The target is the chemotaxis protein CheW from an unclassified Roseateles.

Target sequence: MDERLYQTSLVCRVHTRLCALPLIHVLETLRPLPVEPLVDAPAHVLGLVRIRGQSLPVVDLAGLLGMPGVAPQRFVTVAVGRRRAALAVGEVLGLRELPQGGSEPLPPLLREAANEPVQAIARLDAELLMVLNGARLLPPAEVAA

Starting minibinder: MSEEDKKEQKEVIERLKDILERVEEIEDEEEEDDEEYRELRRVLRVALDIMQDMYEDGNFEAFREMARIVEKKLGEFRKRRR

Here is the predicted structure of the unmutated complex.
């Protein structure tokens, strides 16, 4: 299969929705760890978690997507440039190859809406899933420092 | 799930760990930019995290599907290296 047509993504459940994260941004997945609350945390940042000697902000992905109040079942650590975070998600379903550019991209007006973490809609078997823009999921790097 | 099946899946996990270690050693020693090695390392790292949890949680069907995906990637990688 031509690599230019497909990308490997991590598929996870966030509340009731399926989401896909490009694997290039994913470092690891792990069970939830204790989160230290952070005063004046950015929106949807639950606090800090210590992983392998590093402190990372924990992003409540369900809250970021408008579905708050869901307890996390997994942490997915991600990196984009120098920014790193642990995304709190539900069930991690596995890896899938998804069409690059073959998804249904959001209309331009919706992509220009503030806080547009969803980049495209894709199909996995009979279900729809939200393809996430990894760069829009992470808080500023200074929170991780 | 039988004890024999569980033992086989544990052995798959251990084999993948060995392969990942070797890929990481090669990546550290090679100066050539090889996106295939980097992609393989990412697949192995993430798949092992997920498969370990699937194994411990008894989600053996999902484990087999992940193993199939990993075997496909390993096969593709080896064909390009022969």
């Amino acid at each position: 299969m031509d690599e230019r047509l497909y990308q490997t993504s991590l598929v996870c459940r966030v509340h009731t929705r399926l989401c896909a994260l490009p694997l290039i941004h994913v470092l690891e997945t792990l069970r939830p760890l204790p989160v230290e609350p952070l005063v004046d945390a950015p929106a949807h940042v639950l606090g800090l978690v210590r992983i392998r000697g590093q402190s990372l902000p924990v992003v409540d992905l369900a809250g970021l997507l408008g579905m708050p109040g869901v307890a996390p079942q997994r942490f997915v650590t991600v990196a984009v440039g120098r920014r790193r975070a642990a995304l709190a998600v539900g069930e991690v379903l596995g890896l899938r190859e998804l069409p690059q550019g073959g998804s249904e991209p959001l209309p331009p007006l919706l992509r220009e809406a503030a806080n547009e973490p969803v980049q495209a809609i894709a199909r996995l078997d009979a279900e729809l899933l939200m393809v996430l823009n990894g760069a829009r999921l992470l808080p500023p790097a200074e929170v991780a420092a | 799930m039988s004890e024999e099946d569980k033992k086989e899946q544990k052995e798959v996990i251990e084999r993948l760990k060995d392969i990942l270690e070797r890929v990481e050693e090669i990546e550290d020693e090679e100066e050539e930019d090889d996106e295939e090695y980097r992609e393989l390392r990412r697949v192995l790292r993430v798949a092992l995290d997920i498969m370990q949890d699937m194994y411990e949680d008894g989600n053996f069907e999902a484990f087999r599907e992940m193993a199939r995906i990993v075997e496909k990637k390993l096969g593709e990688f080896r064909k390009r290296r022969r």

All structures here, and every verdict on whether binding rises or falls, come from computation and have not been checked by measurement.

Round 1 makes the binder substitutions E39S, R42Y and D49N, and the result is inferior to the start by the score. All three lie on helix 2. R42 packs against target L23 and I24, whereas Y42 only grazes target V26. N49 loses the aspartate's hydrogen bond to the backbone of target T29, and position 39 has no steady contact either way. These losses seem to outweigh a few new contacts elsewhere.

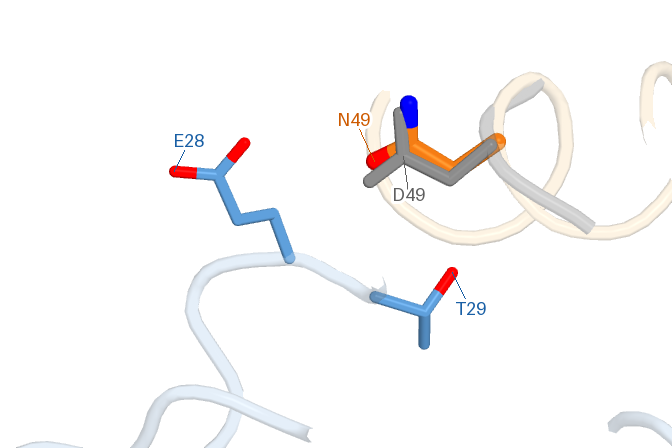
D49N beside target E28 and T29, with the old side chain in gray, the new one in orange and target residues in blue. Here and below, any dashes link polar atoms that lie close in one sampled model; some don't hold up in repeat predictions, and the text doesn't count them.

Round 2 tries R42M, A47Y and E56K, which together are predicted to be very harmful. No reliable complex emerges, so only the old contacts offer clues. R42 rests on target L23 and I24, the small A47 lies near target L95, and E56 forms a salt bridge with target R31. A tyrosine may crowd the interface, and a lysine would be expected to repel R31.

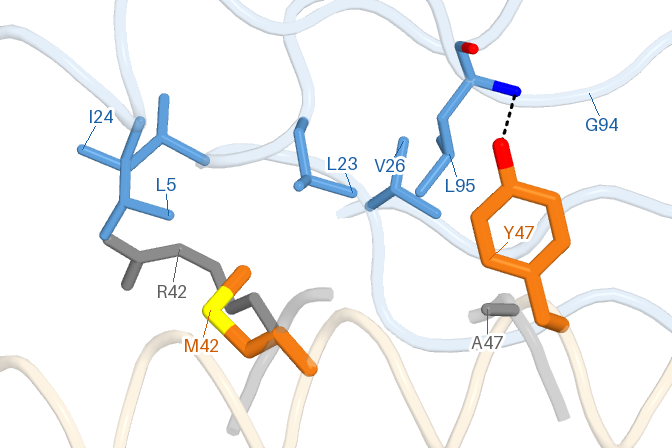
R42M and A47Y with target L5, L23, I24, V26, G94 and L95.

In round 3, V43L, R45Y, V46F and I69L give a design far inferior by the score, again without a trustworthy placement. In the start, both valines pack on target L23, R45 sits near the like-charged target R52, and I69 on helix 3 brushes target L95 and R96. Enlarging both valines might overfill the space around L23, though any of the four substitutions could be responsible.

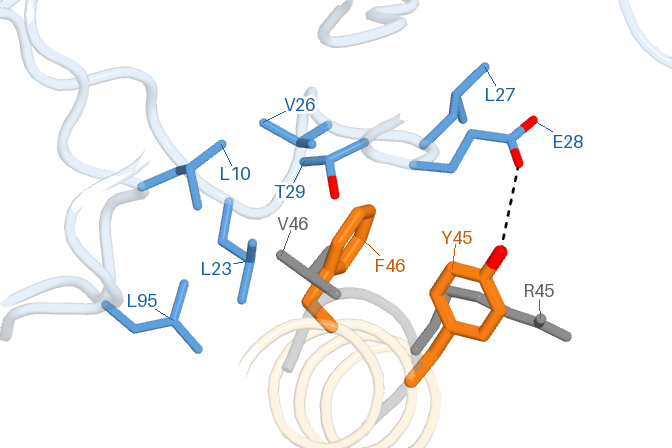
V46F and R45Y with target L10, L23, V26, L27, E28, T29 and L95.

Round 4 combines R45H, E65L and M66N and is predicted to be harmless but no improvement, so the start stays. H45 removes the like-charge pairing with target R52, and L65 packs on target R96, which the glutamate only skims. N66 keeps the methionine's contact with target G94 but trades packing on L95 for a hydrogen bond to its backbone. Gains and losses may simply cancel.

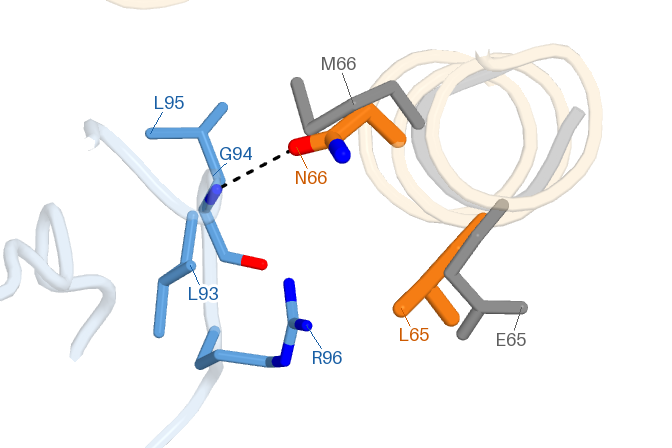
M66N and E65L with target L93, G94, L95 and R96.

Round 5 introduces D53Q, M54F and M66Q, and the design is superior by the score. Q66 packs on target G94 and L95 as methionine does, while also hydrogen-bonding to the L95 backbone. Glutamine offers similar reach with an amide tip, which plausibly suits this strand. Q53 gives up salt bridges to target R31 and R74 but packs on and hydrogen-bonds to R74, while F54 makes only light contact. The three carry forward together as the best design so far.

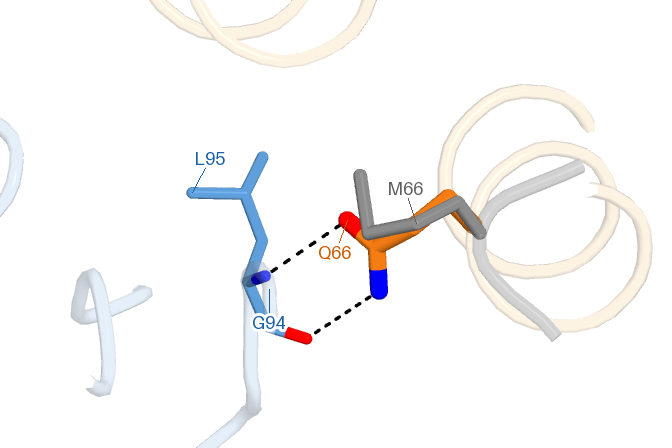
M66Q with target G94 and L95.

With E36I, E39D, F54L and Q66K, round 6 is predicted to be strongly harmful. The binder cannot be placed with confidence. Positions 36 and 39 have no steady contacts to lose, and F54 only brushes target V92 and L93. That makes Q66K a reasonable suspect, since it replaces the amide bonded to target L95 with a positive charge near target R96.

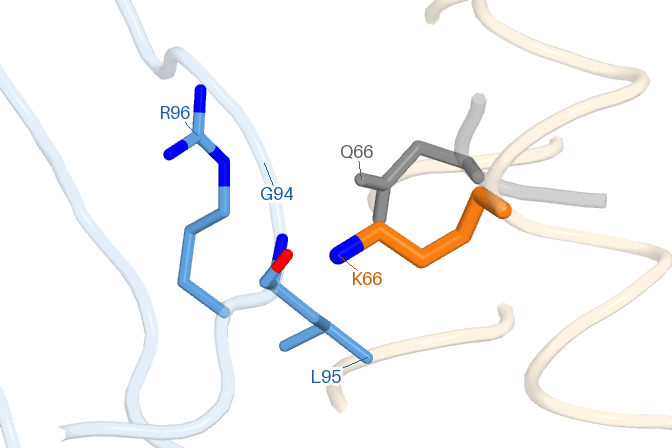
Q66K, laid onto the earlier design's pose, with target G94, L95 and R96.

Round 7 brings E36D, E39F, V43Y and D49Q, a set predicted to be helpful. Two idle positions now reach the target's N-terminal helix: D36 forms a salt bridge with R4, and F39 packs on R4 and L5. Y43 spans target T8, L23 and L95, where valine packs only on L23. Q49 keeps the hydrogen bond to the target's T29 backbone without placing a negative charge beside E28. The broader interface probably explains the gain, and all four enter the best design so far.

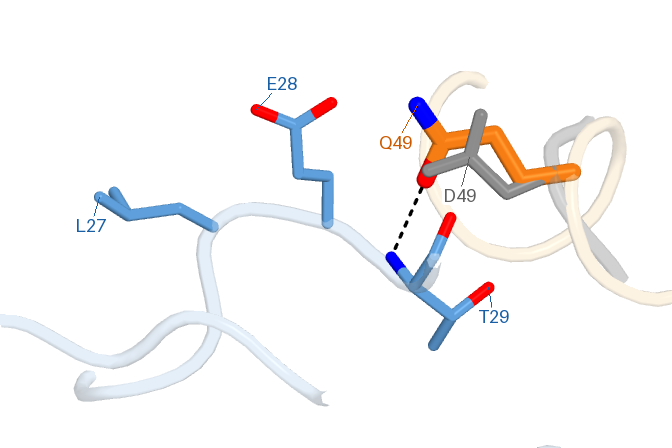
D49Q with target L27, E28 and T29.

Round 8, with D36K, Y43F and Q66N, falls far below that design by the score. K36 loses the salt bridge to target R4, and the shorter N66 no longer packs on target L95. F43 retains the tyrosine's packing partners. Elsewhere, binder R42, V46 and D57 lose contacts while other residues gain some. N66 also appears in the neutral round 4, so it is hard to blame alone.

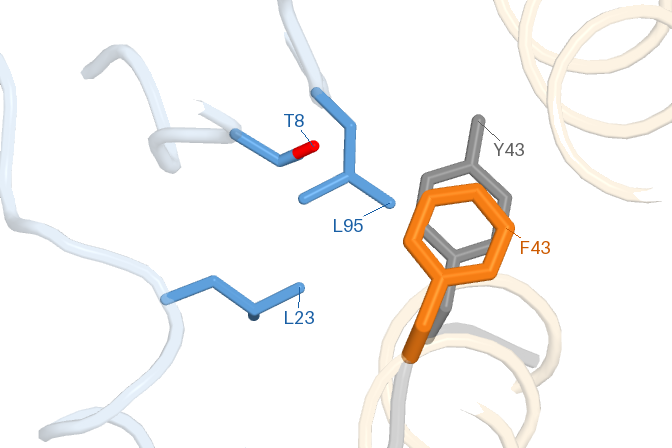
Y43F with target T8, L23 and L95.

The substitutions of round 9 are D36N, Q49E and K73R, and the score is essentially unchanged. N36 drops the salt bridge to target R4. E49 puts a negative charge back beside target E28 but holds on to the T29 backbone. R73 preserves the lysine's salt bridge with target E97 and adds contacts with L5 and T8, perhaps offsetting the losses. None is carried forward.

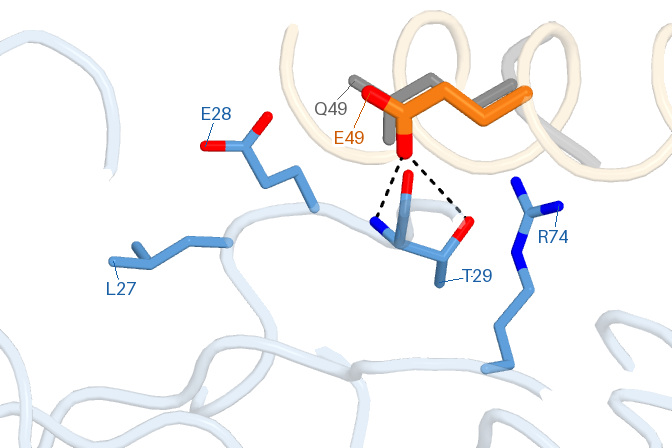
Q49E with target L27, E28, T29 and R74.

Round 10 tests A47F, E56Q and D57S and proves inferior by the score. Both acidic residues form salt bridges with target R31, and neither neutral replacement makes a steady contact. F47 packs on target L95 more than alanine does, but binder Q66 loses its own packing there. The ring may just displace a neighbor while R31 loses its partners.

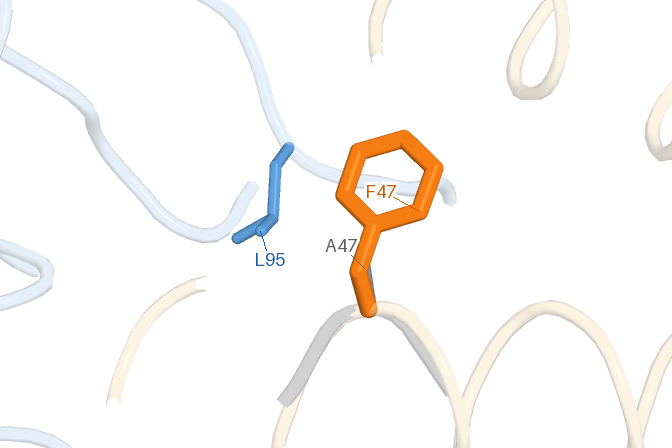
A47F with target L95.

For round 11, F39N, I50M and E56A are predicted to be harmful. N39 gives up the ring's packing on target R4 and L5, and A56 gives up a salt bridge with target R31. M50 retains the isoleucine's contacts with target V92, G94 and L95 and also reaches L10. That extra reach apparently fails to make up for losses at both ends of the interface.

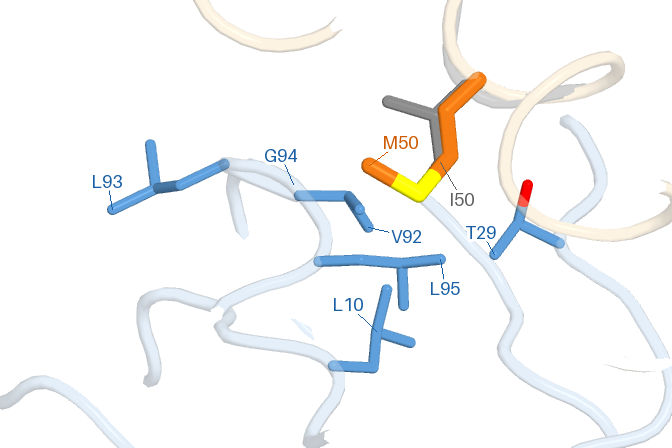
I50M with target L10, T29, V92, L93, G94 and L95.

Round 12 makes F39Q, F54Y and I69Q, and the prediction is that they do considerable harm. Q39 has no steady contact where phenylalanine covers target R4 and L5. Y54 exchanges packing on target L93 for hydrogen bonds to the V92 and L93 backbone, while Q69 packs on target R96 as isoleucine does. Binder V46 and I50 also lose some packing, suggesting that the new polar bonds do not repay the lost nonpolar contact.

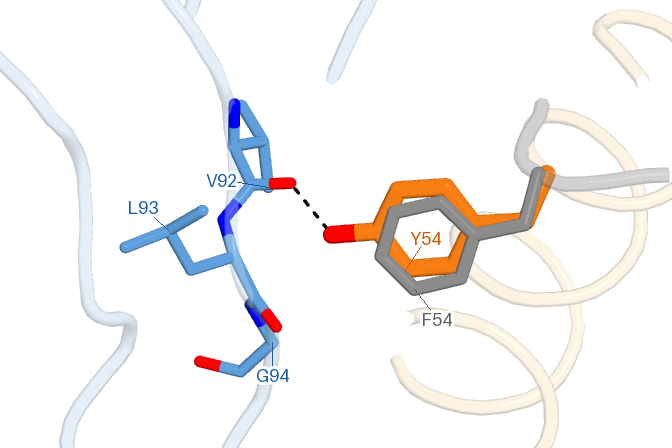
F54Y with target V92, L93 and G94.

F39L, I50F and Q53R make up round 13, which is greatly inferior by the score. The modelled complex is too uncertain to read. Beforehand, F39 covers target R4 and L5, I50 lies against V92, G94 and L95, and Q53 hydrogen-bonds to T29 and R74. A ring at 50 may not fit so close to the strand, and an arginine at 53 would face the positive R74.

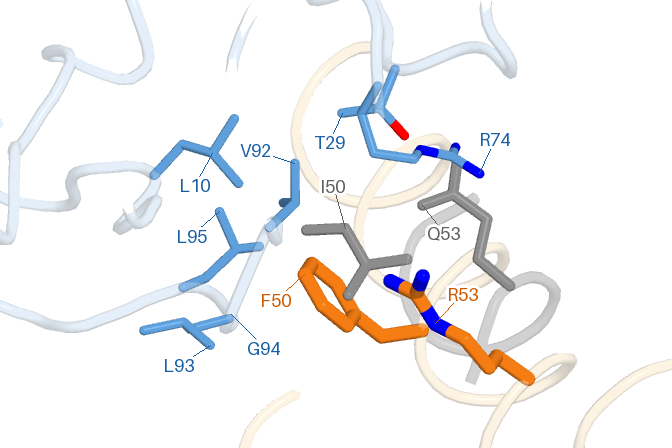
I50F and Q53R with target L10, T29, R74, V92, L93, G94 and L95.

Round 14 pairs F39L with R42Y and A47L, and is predicted to be very harmful. L39 keeps target L5 but swaps R4 for M1. Y42 hydrogen-bonds to the backbone of target L23, I24 and V26, where the arginine bonds only to I24, and L47 packs on target L95, which alanine hardly reaches. These contacts look favorable and do not explain the result.

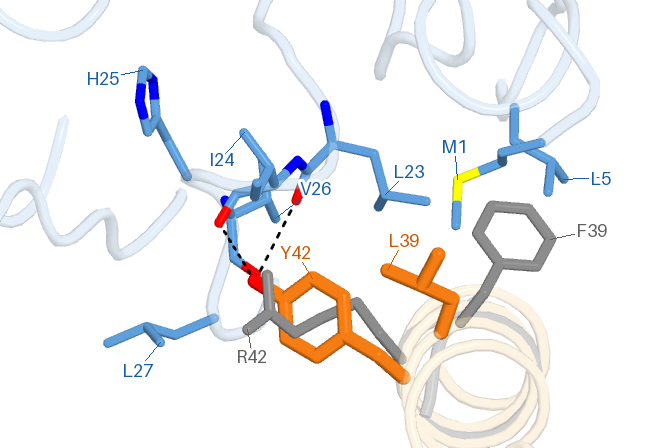
R42Y and F39L with target M1, L5, L23, I24, H25, V26 and L27.

In round 15, D36W, D57W and Q66G leave the design far inferior by the score, with no dependable placement. The tryptophans remove salt bridges to target R4 and R31, and glycine removes the side chain that engages target G94 and L95. Glycine also tends to destabilize helices, so several causes are plausible.

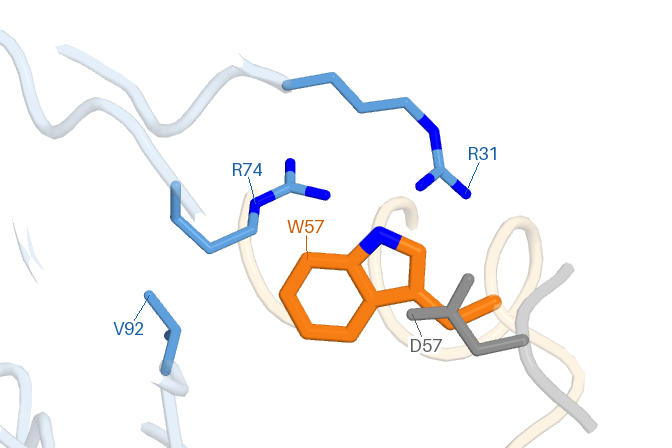
D57W, laid onto the earlier design's pose, with target R31, R74 and V92.

Round 16 applies E35D, D36E and Q49E, which are predicted to be harmless but bring no gain and are not kept. D35 escapes a like-charge pairing with target D2, while E36 only grazes target R4 in place of the salt bridge. E49 again sits beside target E28 and keeps the bond to the T29 backbone. Together with round 9, this suggests that the R4 salt bridge and a neutral residue at 49 are both dispensable.

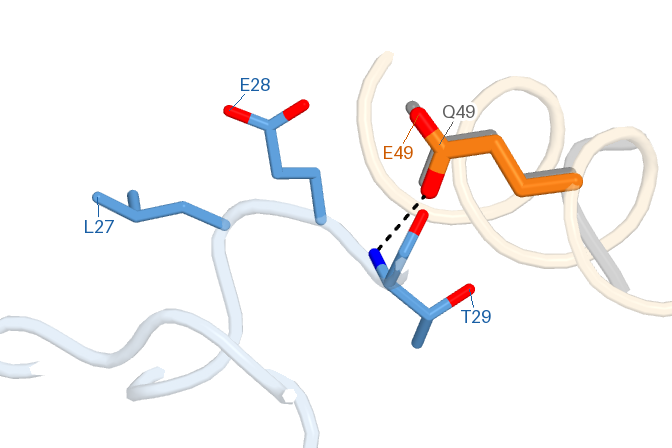
Q49E with target L27, E28 and T29.

Round 17 substitutes D33P, I50A and K79R, and comes out superior by the score. Neither position 33, in a loop, nor 79, on helix 3, contacts the target steadily before or after. A50 only skims target T29, V92 and G94, giving up the isoleucine's packing, yet binder Q49 gains a hydrogen bond to target E28 and F54 gains packing on target V92. A smaller side chain may let helix 2 settle closer, although the other two substitutions could contribute. All three are kept.

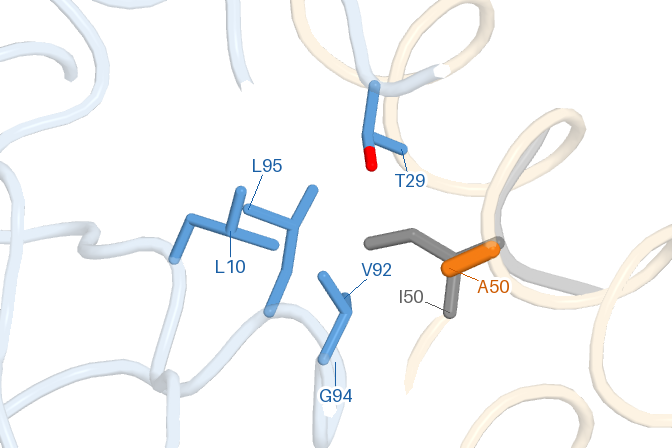
I50A with target L10, T29, V92, G94 and L95.

The best design overall combines the substitutions of rounds 5, 7 and 17. It is far superior to the start by the score, and its interface is predicted with confidence.

Final sequence: MSEEDKKEQKEVIERLKDILERVEEIEDEEEEPDEDYRFLRRYLRVALQAMQQFYEDGNFEAFREQARIVEKKLGEFRRRRR

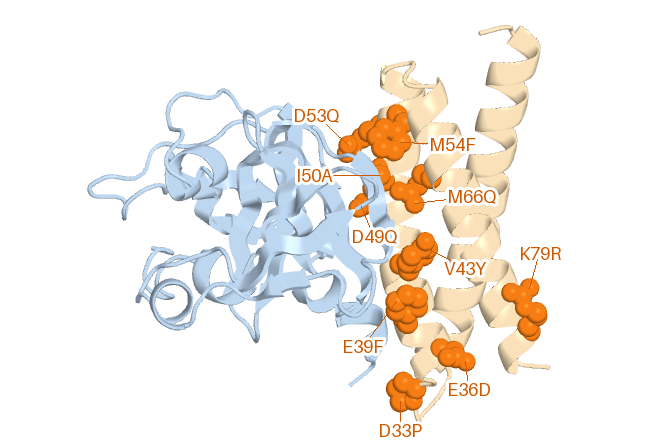
The whole final complex, with the target in pale blue, the binder in pale orange and side chains that differ from the start as orange spheres.

Because substitutions always arrive in groups, the lessons for single positions are inferences. The predictions favor a binder whose helix 2 covers the target's nonpolar patch: phenylalanine at 39 on R4 and L5, tyrosine at 43 across T8, L23 and L95, valine at 46 among L10, L23, V26 and L95, and phenylalanine at 54 on V92 and L93. Between these, alanine is favored at 47 and 50.

They also favor long polar side chains that can both pack and hydrogen-bond to exposed target backbone. Binder R42 does this around target L23 to V26, Q49 and Q53 bond to T29, and Q66 on helix 3 engages G94 and L95. Complementary charges line the edges, with binder E56 and D57 facing target R31, D57 also reaching R74, and K73 or an arginine there facing E97. An aspartate at 36 pairs with target R4 but appears less essential.

The predictions argue against enlarging 47, putting a ring at 50, replacing R42, removing F39 once it is in place, stripping the acids from 56 and 57, and pointing positive charge at the target's arginines. Extra contacts alone are no guarantee of better predicted binding.